Designing a minibinder for Replication protein P

The target is Replication protein P from Gammaproteobacteria: MLAPERYATQPAKPISAVADHESGLVVNRLFRELKAIFPAWRNAWPTAEDEAAAKRSWTKAFISVGLTQLEQIHFGVEQCRLSGRPFMPSVGEFIQWSQPTPEMLGLPSVEQAYRQACALAHPAADRSQAHAAVFHAASETGLHLLASQPESVSRPVFDYHYGLVVKMVMRGEPLTETPRALPAKPAEPTDQDREKGAQVLDALLNKIKGKRS

The starting binder is: SITDELNDFSPEQRKIIVKHEMEMLKRRLTEDFGLKEDSPLFQTIYRVFDELMTENLQATPEEIEELIEAIALQFGPKFEKVRDFVRRMLYR

Backbone model:
């Protein structure tokens, strides 16, 4: 049960939050694309002041829900292109459309995927016919867990992993790769390095916890 | 990030998922990477995931990179063996 842990993600394209300045540039480009898709866009933003206020509102909404990855925004724009709607969405609708479902990506539904995953857990299962996304999520969940635990336990774990797989597919990430040895040889840490790293780690975890309140 | 998908689950379902994920993390670190459970590196990695997942904390990509570099500063070459795995898991 090590296939998913075997592939290494090479950081050819780091995933990062868009800075506040970069968020403004992304939203400016997004609004230009929306105007190209929705010919009646002036109904939503009749004046430059209305458009500027909308950009600020959309920027705040994106930041607050963590929708800052370009791939999600590009996915949302593609949903707009395919919608057939004459009017542009609200920011809440766009955020919802930027959350891929398996069906939007041509993947089995969550329900179908779970049933397939449980079938893969049987010793006699023909795994050669398995959908790659389902097999990946089933492997991350653990075929033993799928075979031996009740649905009340196995279903939430599977649904979590399938959600992760759906996002991997949206981003174009490979589902399976052989792990590669990495030729890294950083210097051995000094005692000062160890102490500083521990202090920084503690402070950062406390900062992240404090944001919850 | 690692906790984004947890937001769609009930508190009871989150407990089930987190318990399983922490058990799988332990198995992967010990079986795939050979870390001993009592080693400082294992305990540091386990603590980071436990705090993020058990409390359903949202870390930005900048915070994720800072967490990784703080571990790297503490452990140097020992961390490099598992660095890509840890980074991948934090960005899930």
């Amino acid at each position: 049960m090590l296939a998913p842990e075997r592939y290494a993600t090479q950081p050819a394209k780091p995933i990062s939050a868009v800075a506040d300045h970069e968020s403004g540039l992304v939203v400016n480009r997004l609004f230009r694309e929306l105007k190209a898709i929705f010919p009646a866009w002036r109904n939503a933003w009749p004046t430059a002041e209305d458009e500027a206020a909308a950009k600020r509102s959309w920027t705040k909404a994106f930041i607050s829900v963590g929708l800052t990855q370009l791939e999600q925004i590009h996915f949302g724009v593609e949903q707009c292109r395919l919608s057939g709607r004459p009017f542009m969405p609200s920011v809440g609708e766009f955020i919802q459309w930027s959350q891929p479902t398996p069906e939007m990506l041509g993947l089995p539904s969550v329900e179908q995927a779970y049933r397939q995953a449980c079938a893969l857990a049987h010793p006699a299962a023909d795994r050669s016919q398995a959908h790659a996304a389902v097999f990946h999520a089933a492997s991350e969940t653990g075929l033993h867990l799928l075979a031996s635990q009740p649905e009340s336990v196995s279903r939430p774990v599977f649904d979590y992993h399938y959600g992760l797989v759906v996002k991997m597919v949206m981003r174009g990430e490979p589902l399976t790769e052989t792990p590669r040895a990495l030729p890294a040889k950083p210097a051995e840490p000094t005692d000062q390095d160890r102490e500083k790293g521990a202090q920084v780690l503690d402070a950062l975890l406390n900062k992240i916890k404090g944001k919850r309140s | 990030s690692i906790t984004d998908e947890l937001n769609d689950f009930s508190p009871e379902q989150r407990k089930i998922i987190v318990k399983h994920e922490m058990e799988m993390l332990k198995r992967r670190l010990t079986e795939d990477f050979g870390l001993k459970e009592d080693s400082p590196l294992f305990q540091t990695i386990y603590r980071v995931f436990d705090e993020l997942m058990t409390e359903n904390l949202q870390a930005t990509p900048e915070e994720i990179e800072e967490l990784i570099e703080a571990i790297a500063l503490q452990f140097g070459p020992k961390f490099e063996k598992v660095r890509d795995f840890v980074r991948r898991m934090l960005y899930r």

All structures and effects on binding are computed predictions, not measurements.

Problem: With the starting binder as the reference, what does Q to M at position 74, in helix 4, do?

Solution: The mutant ranks worse. Methionine still lies against target G197 and A198, but gives up glutamine's contact with R194 and its hydrogen bond to the G197 backbone. The missing amide is a likely cause.

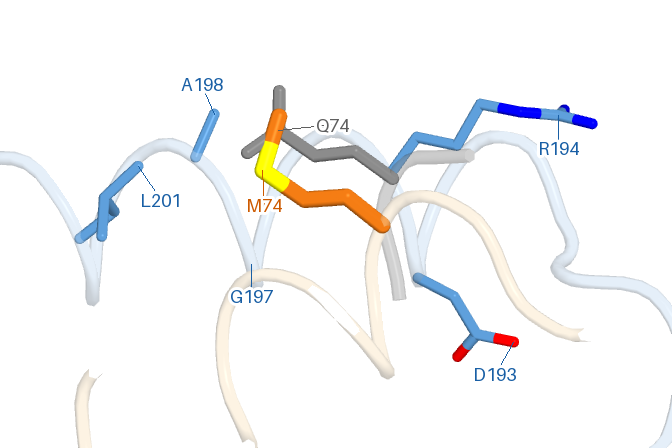
Q to M at position 74, old side chain gray and new orange, with target R194, G197 and A198 in blue. These views use one predicted model apiece and draw its polar contacts as dashes; only those that persist from model to model count as bonds in the text.

Problem: How does E to L at position 55, in helix 3, fare?

Solution: It ranks about the same, so the reference stays. A salt bridge to target R212 gives way to packing against K209, suggesting that the bridge is replaceable.

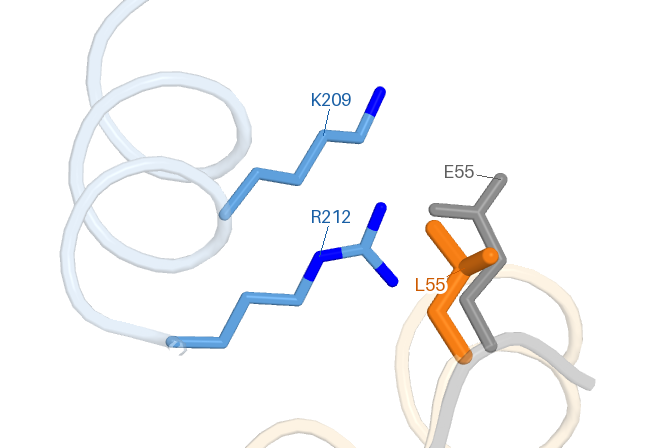
E to L at position 55, with target K209 and R212.

Problem: What follows from R to K at position 28, in helix 2?

Solution: The calculation has no real preference, and arginine remains. Lysine, also positive, preserves the salt bridge to target E140.

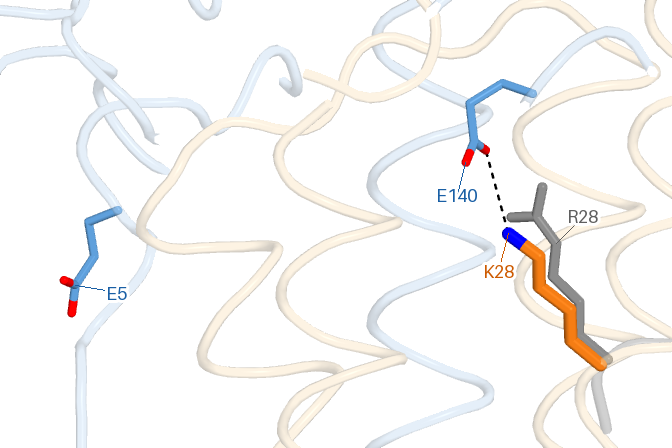
R to K at position 28, beside target E140.

Problem: Does Q to N at position 58, in a loop, matter?

Solution: The mutant is level with the reference and is set aside. Both amides only graze target I208 and K211, so shortening probably has little to disturb.

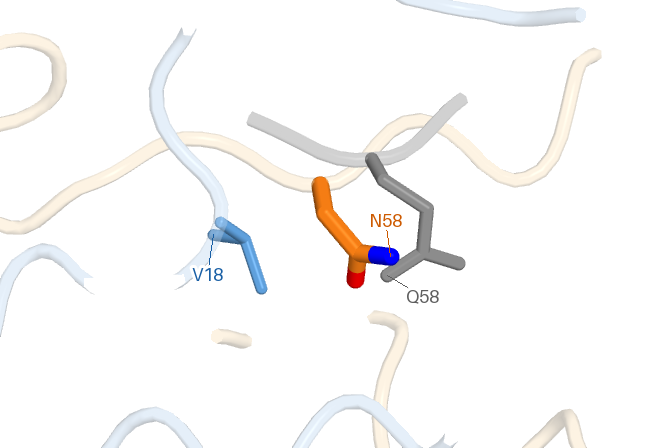
Q to N at position 58, with target V18.

Problem: What about D to N at position 84, in helix 5?

Solution: The ranking hardly moves, and aspartate stays. It has no lasting target contact, while neutral asparagine merely brushes target P179 and R180.

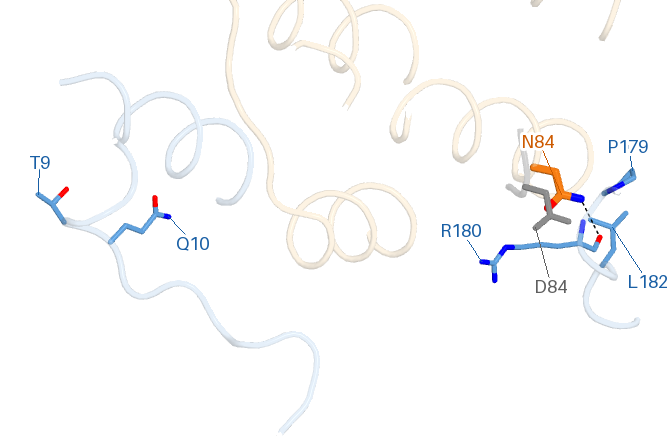
D to N at position 84, near target P179 and R180.

Problem: Around the fourth helix, how do E to R at position 66, L to V at position 67 and G to W at position 76 fare together?

Solution: They are disfavored by the calculation, and the binder shifts. Arginine retains the contact with target L204, valine trades target L205 for L201, and tryptophan, like glycine, only skims the target loop around A187. Reversed charge, shorter reach or lost loop flexibility could each be responsible.

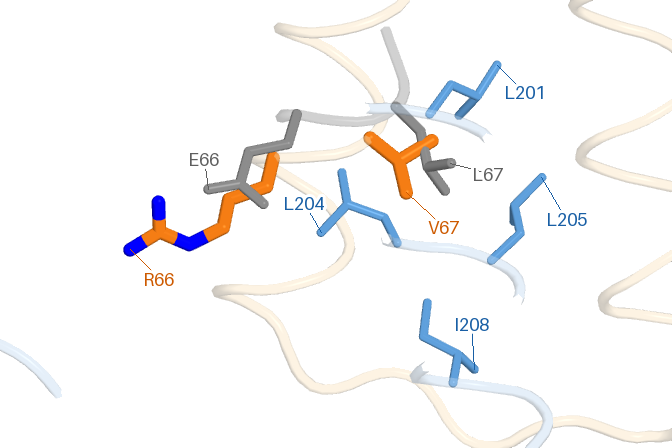
L to V at position 67 and E to R at position 66, with target L201, L204 and L205.

Problem: What results from combining D to S at position 4, M to L at position 22 and K to E at position 78, in helices 1, 2 and 5?

Solution: This mutant ranks better and becomes the reference. Aspartate only grazes target K167, and the other residues, old or new, have no steady target partner. The contacts do not explain the gain, and no single substitution can be credited.

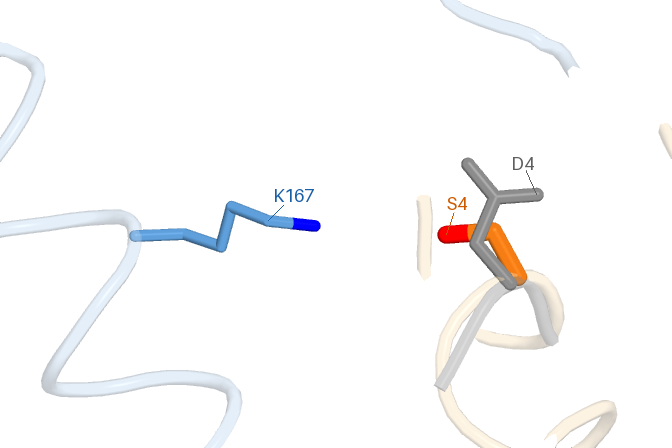
D to S at position 4, with target K167.

Problem: How does D to P at position 84, in helix 5, compare?

Solution: Proline is favored by the calculation and carried forward. It adds only a faint contact with target R180, while binder R88 loses its salt bridge to target E177. Since asparagine also removes the charge without benefit, proline's constraint on the backbone may be what counts.

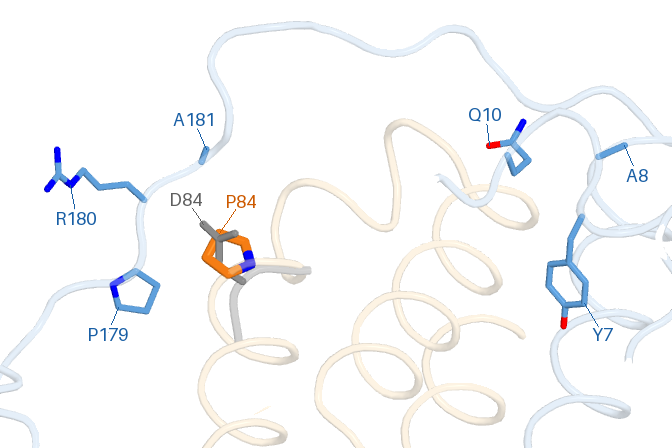
D to P at position 84, near target P179, R180 and A181.

Problem: What is the effect of F to H at position 75, in helix 4?

Solution: The rank is essentially unchanged, and phenylalanine stays. Either ring scarcely reaches target P189, which may explain why greater polarity is tolerated.

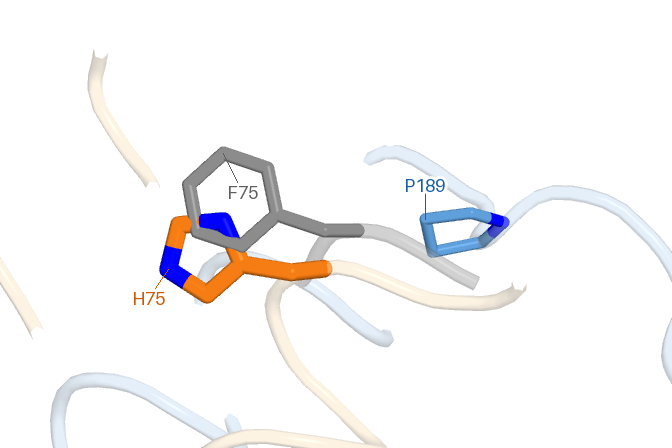
F to H at position 75, beside target P189.

Problem: What happens with F to S at position 9, in a loop, plus I to Y at position 16 and E to W at position 80, in helices 2 and 5?

Solution: The mutant ranks far worse, and the binder moves. Small, polar serine loses phenylalanine's packing against target P156, D159 and Y160. Tyrosine meets target E22 instead of V153, while tryptophan keeps target P186 and adds K185 and a hydrogen bond to the P183 backbone. Binder I2 and E5 also lose target Y160. Disruption of that aromatic patch is a plausible cause, though no substitution is isolated.

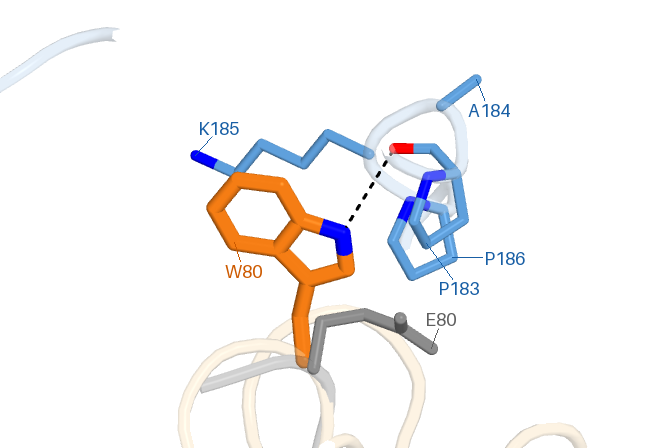
E to W at position 80, the old binder overlaid on the new pose, with target P183, K185 and P186.

Problem: Where does L to V at position 6, in helix 1, rank?

Solution: It ranks worse than the reference. Both residues touch target Y160, but binder E5 loses target G163 and binder E55 loses its salt bridge to target K209. Valine, shorter and less suited to helices, may seat the binder less well.

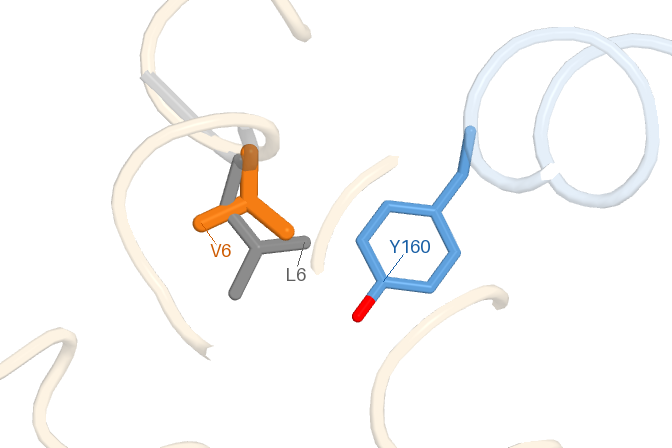
L to V at position 6, against target Y160.

Problem: How do Q to M at position 13, in helix 2, and E to W at position 63 with E to Y at position 66, in helix 4, perform?

Solution: The combination is strongly disfavored. Methionine keeps the contact with target P156, and both new rings rest against target L204. However, the salt bridges from binder E63 to target K211 and binder E55 to target K209 disappear. Added bulk may be poor compensation for charge pairing, but the three effects cannot be separated.

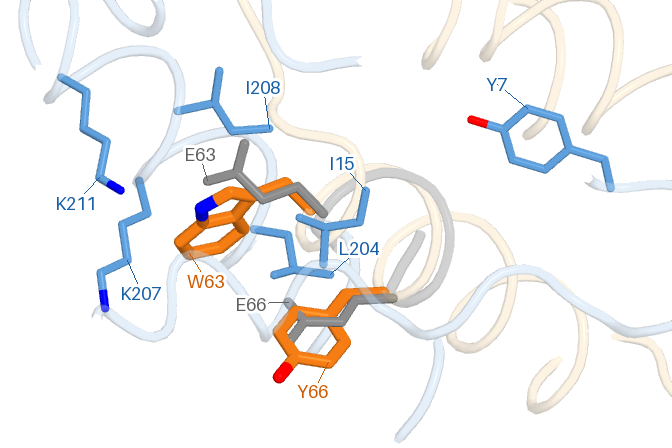
E to W at position 63 and E to Y at position 66, with target L204, K207, I208 and K211.

Problem: What does A to V at position 59, in the loop before helix 4, do?

Solution: The calculation favors it, and it joins the reference. Alanine hardly reaches target I208, whereas valine settles against it, probably covering more of that hydrophobic side chain.

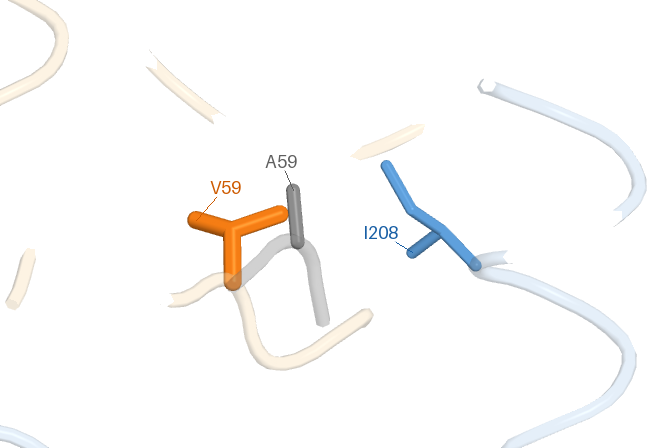
A to V at position 59, beside target I208.

Problem: Does I to V at position 17, in helix 2, alter the ranking?

Solution: Not appreciably, so isoleucine stays. Valine maintains the packing against target P156, V157 and Y160, suggesting that the extra carbon is dispensable.

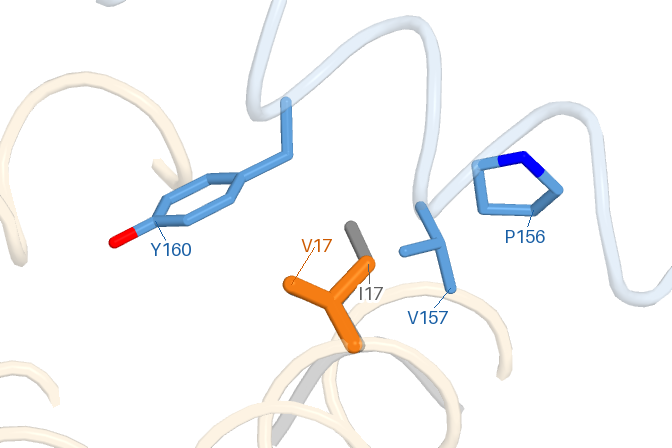
I to V at position 17, with target P156, V157 and Y160.

Problem: How does E to Q at position 55, in helix 3, fare?

Solution: It roughly ties with the reference and is not kept. Glutamate here only brushes target K209, while glutamine hydrogen bonds to target R212. As with leucine, the charge seems unnecessary.

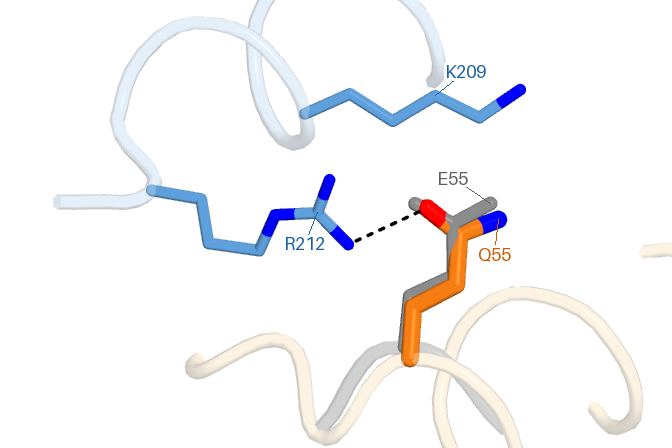
E to Q at position 55, with target K209 and R212.

The best design ranks far better than the start. It carries D to S at position 4, M to L at position 22, A to V at position 59, K to E at position 78 and D to P at position 84.

Its sequence is: SITSELNDFSPEQRKIIVKHELEMLKRRLTEDFGLKEDSPLFQTIYRVFDELMTENLQVTPEEIEELIEAIALQFGPEFEKVRPFVRRMLYR

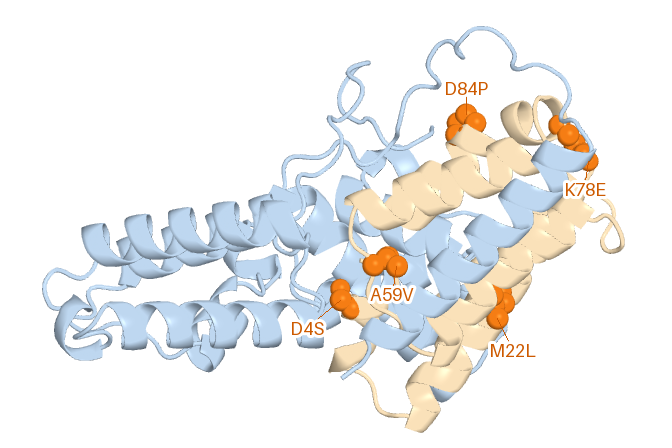
The final complex, target pale blue and binder pale orange, with substituted side chains as orange spheres.

The predictions favor hydrophobic coverage of two target surfaces. Binder L6, F9 and I17 cover the patch around target P156 and Y160, with valine tolerated at position 17 but disfavored at 6. Binder V59 and L67 cover the helix bearing target L204, L205 and I208, where valine outranks alanine at position 59.

Along that helix, the predictions favor the hydrogen-bonding amide of binder Q74 and, less certainly, an acidic E63 facing target K211. Proline at binder position 84 and the trio S4, L22 and E78 are favored without a clear explanation from contacts, while position 55 is permissive. The combinations to avoid are those that strip the ring from position 9, shorten position 67 or put large aromatics at 63 and 66, although each of these is judged only alongside other substitutions.